Side-chain swaps in a minibinder modelled against YdeE

The target was YdeE from Bacteroidota, a predicted transcriptional regulator with an AraC-type DNA-binding domain; the sequence used may cover only one domain of the protein.

Target sequence: METFTLLGPVIRTTNQNGQAAHDIPALWQRFFAENLAAAIPGRVDNAIYCLYTDYETDHTGPYTTLLGCRVEAGTQAPAGMETRTVPAGQYHEIVAKGNLDSGIIYDAWVTIWQSDLPRAFTADFEVYGERAADPADAEVSIFVAVR

Starting binder, 76 residues: RRRMRIRMSFDGFEFEAESENPGELFDELWNQVLEKAEEEGIDLEDAEEEYYRFLGREGPLMAAEYLAEQEYLAEQ

Backbone model:
Amino acid sequence: METFTLLGPVIRTTNQNGQAAHDIPALWQRFFAENLAAAIPGRVDNAIYCLYTDYETDHTGPYTTLLGCRVEAGTQAPAGMETRTVPAGQYHEIVAKGNLDSGIIYDAWVTIWQSDLPRAFTADFEVYGERAADPADAEVSIFVAVR
Amino acid sequence: RRRMRIRMSFDGFEFEAESENPGELFDELWNQVLEKAEEEGIDLEDAEEEYYRFLGREGPLMAAEYLAEQEYLAEQ
């Protein structure tokens, strides 16, 4: 996979003590309630990306979450937003298919956590594109960086 | 600032939280779930899993609504 640039608001969080279980949904709520997607300059399409990156160690330590869109390289982030370059490398793709209301995204992550994938903990991301627009029959790709 | 409201069902119980602050919204909701689980003798790990499953669908559902709106606008 070649490098690409994501732009959007970021948070710093951890899975310890349920912190991410509050911080990440709050980021999602703010992003859509304030229509932040419309404020992202240089978007290449409308797909929404949820990026987990800047891991201090692995999923047990601090990491950054960015919610945003893919943008042209060199796009300047407005106040309150940041860019991240998703590195080139090997990624394992998991395609979550089905009814979003059934929790297919969470279930896909449970599968990843229970797997023996040789995770690199560089960048992992979820892609909500055109195939995700029907919540009853959605298709969402989750990419996990591997060594 | 507009107040946000969120609602969840678990084990036949209904929970609702409202706040101008998204962090307070989810904190309040989780505290209600924890309190009910303790009162009813529900396994905390089971309650936690259902809460995480609920949280993991809310963002994707918002993304789906946004994407459907963008498709509609592009066709006009």

The site comprised helical target residues, including H22, P25, W28, Q29, F32, L100, D101 and Y106, together with strand residues I48 and Y128 and nearby loops. The starting binder met it mainly through its second helix and served as the first reference, meaning the best design so far. Every structure and effect reported here was computed by modelling the interface, and none was measured.

Design 1. Once E71Q+A74E was made, the predicted interaction was essentially preserved. On the binder's second helix, Q71 only grazed target E130 and A133, as the glutamate had. E74 added a hydrogen bond to target N46 without evident benefit, and neither swap was kept.

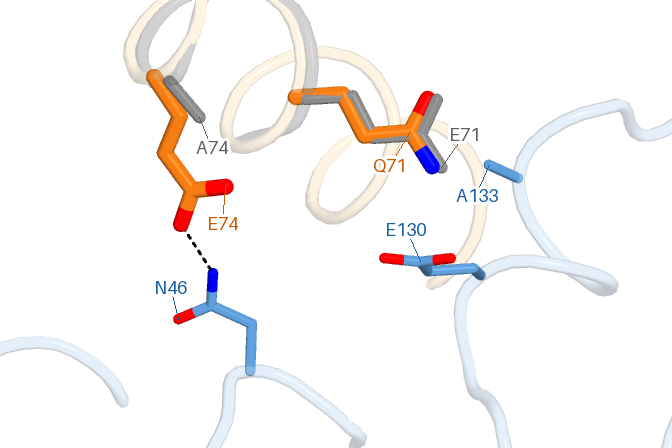
E71Q+A74E near target N46, E130 and A133, with old side chains in gray, new ones in orange and target residues in blue. Here and below, any dashes link polar atoms that lie close in one sampled model; some don't hold up in repeat predictions, and the text doesn't count them.

Design 2. With F26S+M62W, predicted binding suffered. Binder F26, in the first helix, had rested on target H22, P25 and A26, while M62, in the second, had lain against target W28, Q29 and F32. The variant could not be placed reliably, so the cause was uncertain, although serine gives up an aromatic surface and tryptophan is bulkier and stiffer than methionine.

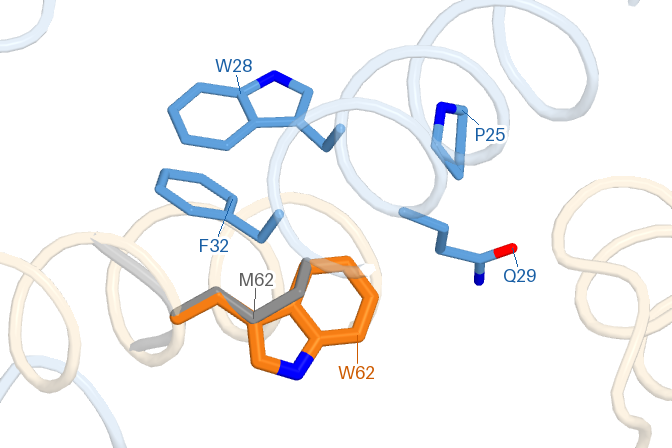
M62W beside target P25, W28, Q29 and F32.

Design 3. Put simply, R53E+G56Q was predicted to make the binder hold far more tightly. In the second helix, R53 had touched target Y106 and formed a salt bridge with target D107, whereas E53 made no lasting contact. Q56 now lay against that tyrosine, where glycine had only skimmed target I105, and binder Y51 and Y52 engaged target H22. Glutamine may have helped by covering the ring and steadying the helix, though its share was not isolated. This design became the reference.

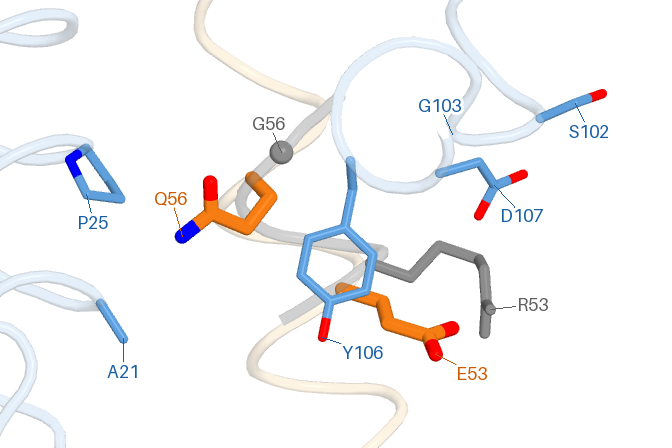
R53E+G56Q with target A21, P25, Y106 and D107.

Design 4. In terms of predicted binding, M62N+A64V was far inferior to the reference. Short, polar N62 retained target F32 but lost W28 and Q29. V64 reached target L100 and A132 in addition to the alanine's partners, A133 and P135, while binder P60 left L100. Lost nonpolar coverage, crowding by the branched valine, or both could have been responsible.

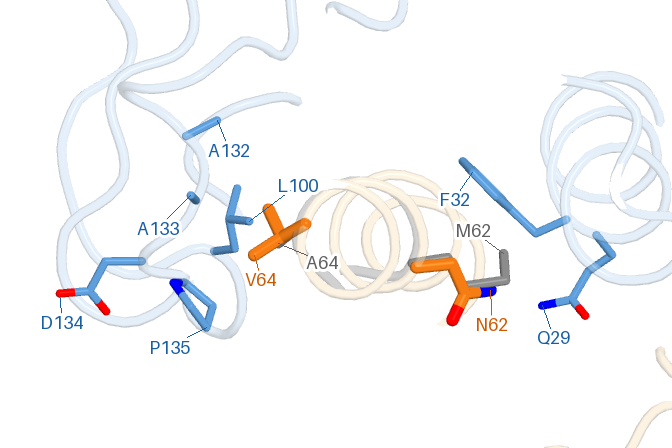
M62N+A64V with target Q29, F32, L100, A132, A133 and P135.

Design 5. For E71Q+A74E, now applied to design 3, the binding outlook was likely neutral. Q71 formed a hydrogen bond to the backbone of target E130, and E74 again bonded to target N46. Such bonds near the end of a helix may do little more than replace bonds to water. The reference was unchanged.

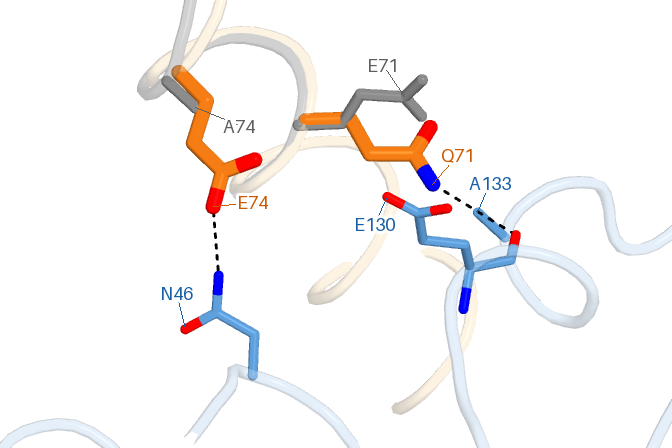
E71Q+A74E beside target N46, E130 and A133.

Design 6. Once L25I+P60R was made, the modelled interaction was severely undermined. Position 25, in the binder's first helix, lost only a faint touch on target Q29. P60 had nestled among target L100, I105 and Y128; arginine left L100, reached W28, and formed a salt bridge with E126 and a hydrogen bond with Y128. These bonds may not have repaid the cost of putting a long, charged group in a largely nonpolar spot.

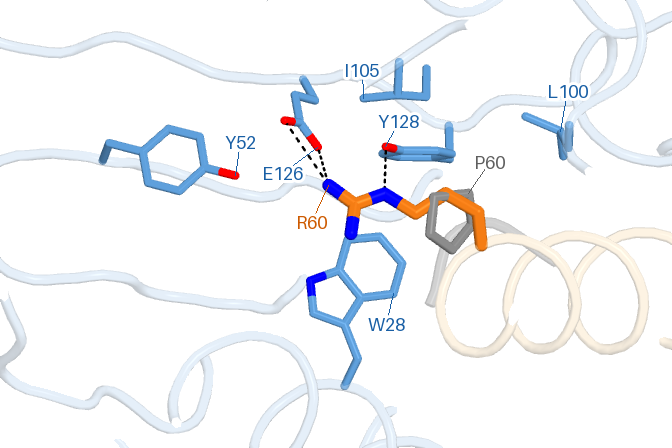
P60R among target W28, L100, I105, E126 and Y128.

Design 7. With I42L+A74E, predicted binding was largely unaffected. Binder position 42, in a loop, stayed clear of the target with either residue. E74 once more bonded to target N46 with no net gain, and the swaps were not carried forward.

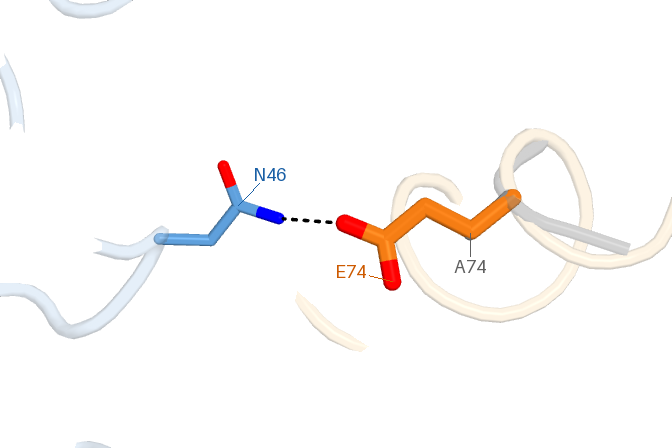
A74E beside target N46.

Design 8. E38R+Q56G was predicted to make the binder hold much less tightly. Position 38, in the first helix, did not engage the target before or after. Restoring glycine removed the contact with target Y106, and binder F26, Y51 and Y52 lost their hold on target H22. This supported a role for Q56 in the gain of design 3, although an indirect effect of E38R could not be excluded.

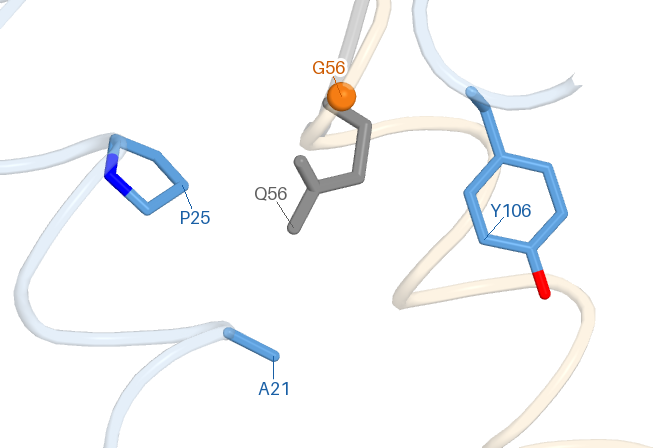
Q56G with target A21, P25 and Y106.

Design 9. As a binder, F26A+Q70L was expected to fall far short of the reference. F26 had spanned target H22, P25, A26 and Q29, while alanine scarcely reached H22. Late in the second helix, L70 lay against target N46 as glutamine had. Loss of the aromatic ring therefore seemed the likelier cause.

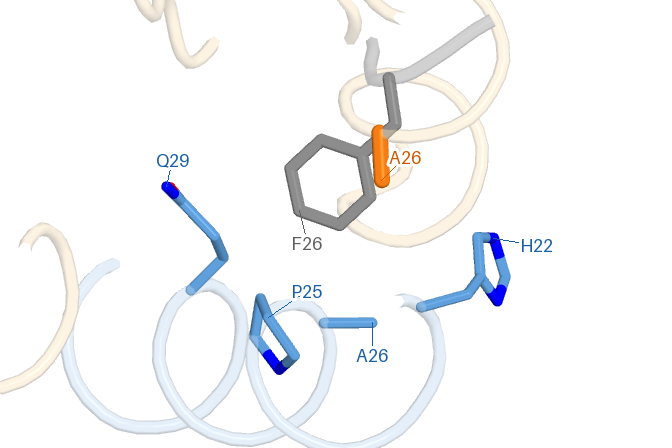
F26A facing target H22, P25, A26 and Q29.

Design 10. The binding outlook for E58L+E71Q was likely positive. In the second helix, L58 settled against target Q29, which glutamate had only brushed, while position 71 still just grazed target A133. On the binder's strand, S9 gained hydrogen bonding to target D101, and M4 shifted onto target F32. Leucine, which is easier to bury than glutamate, was the more plausible contributor, as earlier designs containing E71Q had been neutral. This design became the reference, with both swaps.

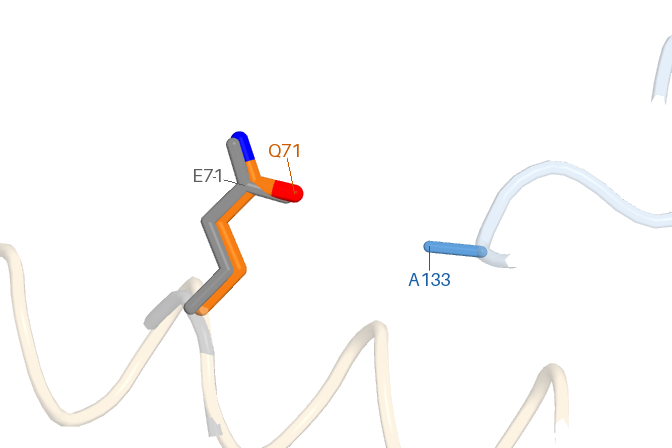
E71Q near target A133.

Design 11. Once R2A+L61F was made, the predicted interaction was greatly weakened. Binder position 2, in the opening loop, had no stable target partner either way. L61 had lain on target L100 and D101, but phenylalanine met P135 instead, and the binder's S9 and M4 contacts disappeared. The rigid ring may have been unable to take the leucine's place.

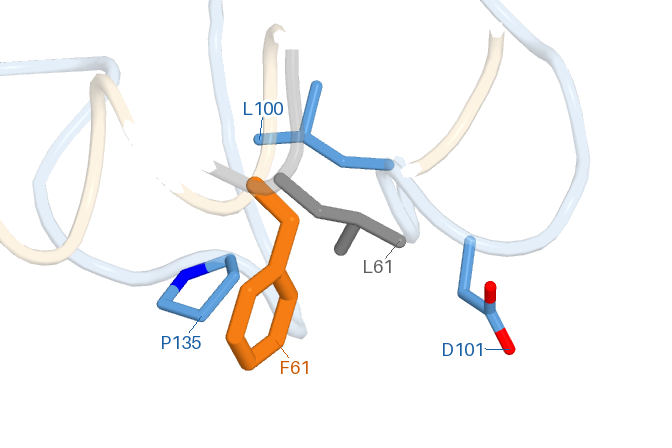
L61F with target L100, D101 and P135.

Design 12. With R1M+P60A, modelled binding suffered. Methionine lost the hydrogen bond from binder R1 to the backbone of target A33. A60 kept target L100 but no longer reached I105 or Y128. Together with design 6, this suggested that proline's compact ring suited the spot, though the loss at position 1 may also have mattered.

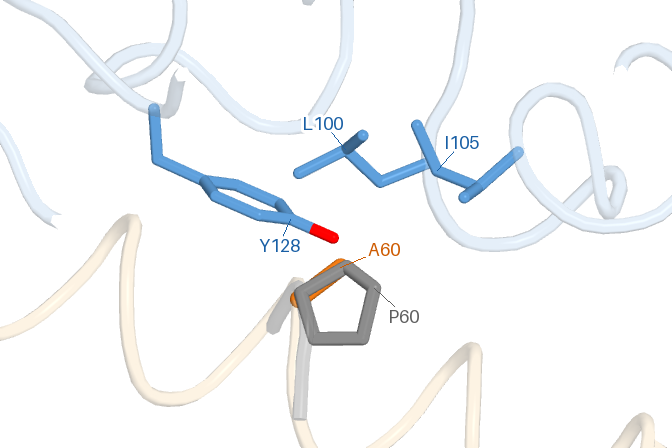
P60A among target L100, I105 and Y128.

Design 13. R57E+A63Q was predicted to loosen the binder's hold drastically. R57 had formed a salt bridge and a backbone hydrogen bond with target D101 and touched G103, while A63 had sat against target W28 and Y128. No dependable binding position emerged for the variant. Repulsion from D101 and crowding against the aromatic rings were both plausible, but remained inferences.

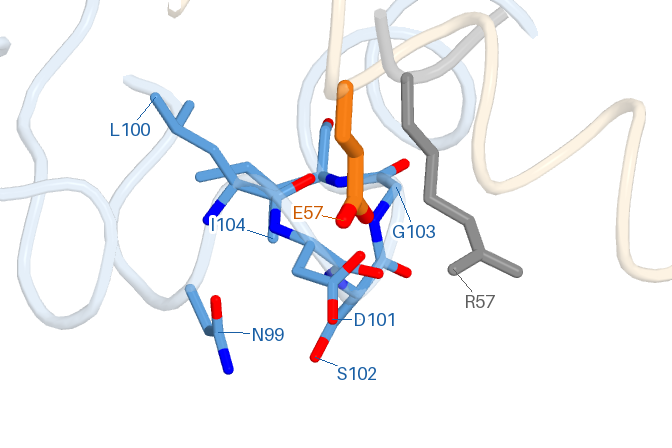
R57E, with the variant laid onto the reference pose, near target L100, D101, S102 and G103.

Design 14. In terms of predicted binding, R1L+M8K was far below the reference. L1 lost the bond to target A33. On the binder's strand, K8 made a salt bridge with target D101, which methionine had only skimmed, but neighbouring S9 lost its hydrogen bonding to that aspartate. Lysine may have displaced a more useful arrangement around D101.

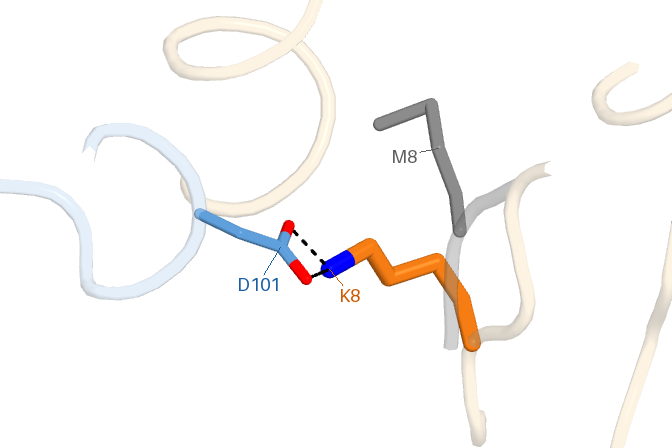
M8K beside target D101, with the old binder laid onto the new pose.

Design 15. The binding outlook for L61V+A64M was likely strongly negative. V61 kept target L100 but exchanged D101 for P135. M64 left target A133 and extended to L100 and Y128, while binder L58 came away from target Q29. As in design 4, enlarging position 64 may have disturbed a close fit, and valine is also a poorer helix former than leucine.

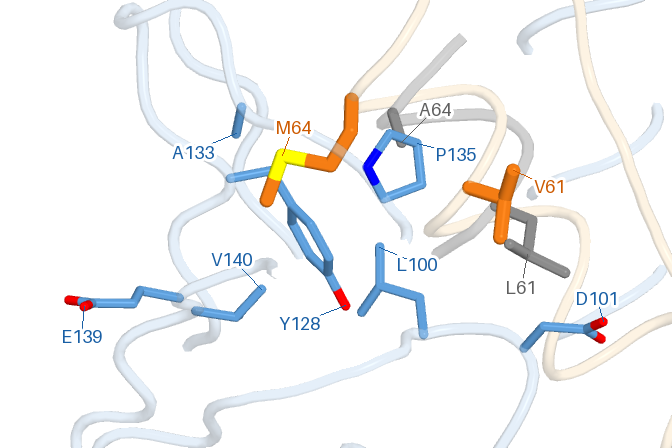
L61V+A64M with target L100, D101, Y128, A133 and P135.

Design 16. Once L58M+M62W was made, the computed interaction was heavily undermined. M58 lost the leucine's contact with target Q29. W62 added target W28 to Q29 and F32, yet binder M4 and S9 lost their partners. The larger ring may have shifted the binder, but the two swaps could not be separated.

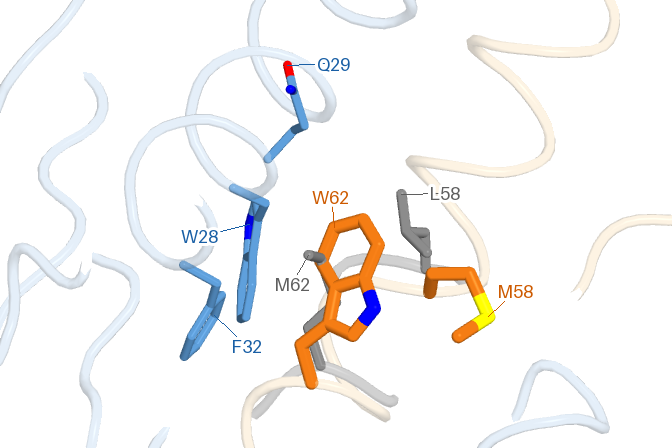
L58M+M62W facing target W28, Q29 and F32.

Design 17. With F26Y+L58P, predicted binding suffered badly. Binder F26 only brushed target Q29 in this reference, and tyrosine made no firm contact. P58 lost Q29 as well. Proline lacks the backbone hydrogen that a helix normally uses, so a second one close to P60 may have distorted the binding helix.

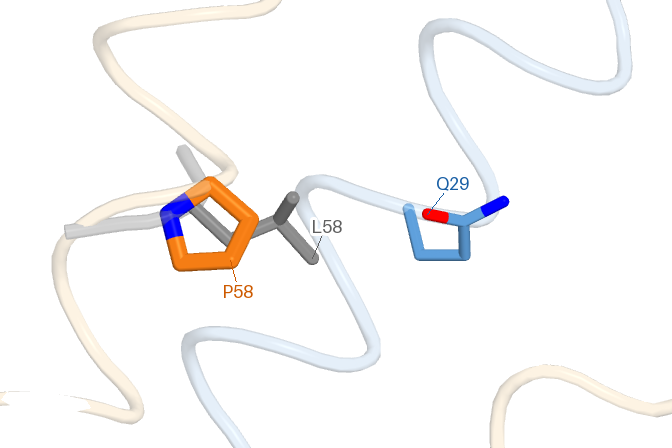
L58P beside target Q29.

Design 18. L58Y+L61E was predicted to make the binder hold less tightly. Y58 spread beyond target Q29 to P25 and W28. E61 kept target L100 but brought a negative charge close to D101, and binder S9 lost its bonding to that residue. Repulsion may have outweighed any benefit from the tyrosine's wider reach.

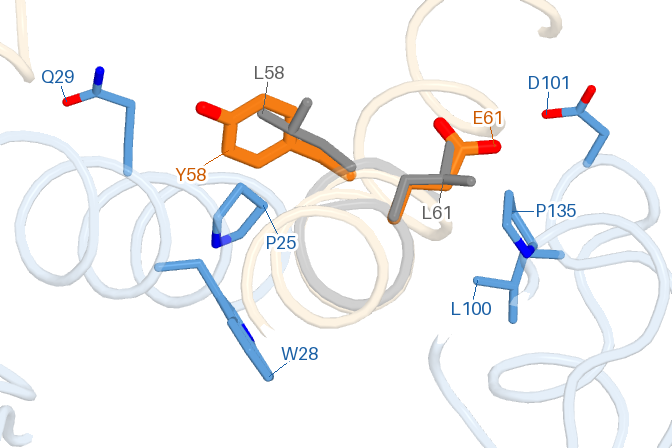
L58Y+L61E with target P25, W28, Q29, L100 and D101.

Design 19. As a binder, R7I+A63S was expected to be far inferior to the reference. On the strand, I7 lost the arginine's faint contact with target D101. S63 kept the alanine's partners, target W28 and Y128, while binder Q56 left target Y106 and M62 left target Q29. The contacts did not clearly explain so large a drop, although burying a hydroxyl against aromatic rings may have been costly.

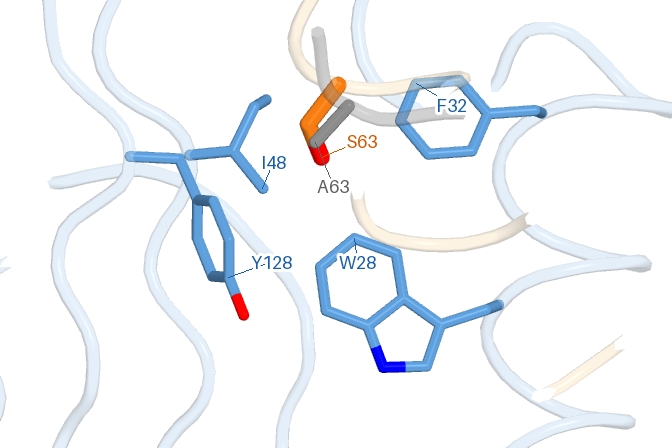
A63S among target W28, F32, I48 and Y128.

The best design overall was design 10, carrying R53E+G56Q+E58L+E71Q. It was predicted to bind far better than the start, and its interface was modelled with confidence.

Final binder: RRRMRIRMSFDGFEFEAESENPGELFDELWNQVLEKAEEEGIDLEDAEEEYYEFLQRLGPLMAAEYLAEQQYLAEQ

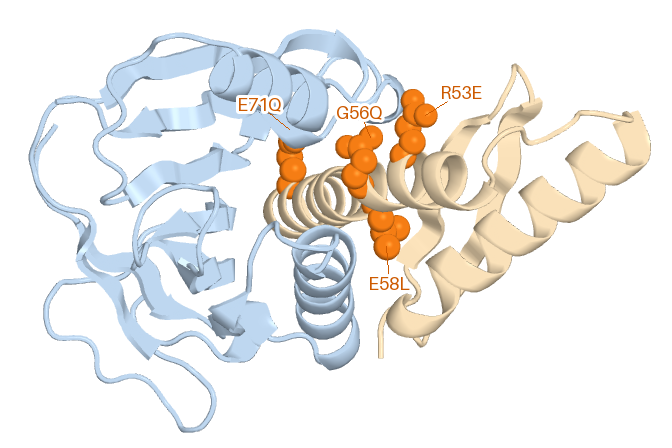
The final complex, with the target in pale blue, the binder in pale orange and side chains that differ from the start as orange spheres.

The predictions favored a closely fitted second helix, although the paired swaps left each position's role an inference. The preferred binder residues were Q56 against target Y106, R57 paired with target D101, and L58 on target Q29. Nonpolar side chains of matching size carried the centre: compact P60 among target L100, I105 and Y128, L61 on target L100, flexible M62 by target F32, and small A63 and A64 against target Y128 and P135, respectively. Binder Y66 and L67 extended this surface but were never varied. Outside that helix, the favored designs retained F26 and R1, and the best had S9 bonded to target D101.

The predictions argued against acidic binder residues facing target D101, glycine at 56, proline at 58, bulkier residues at 60 through 64, and polar replacements at 62 or 63. Extra hydrogen bonds from positions 71 and 74 brought no evident gain, and new salt bridges did not rescue designs in which existing contacts were lost.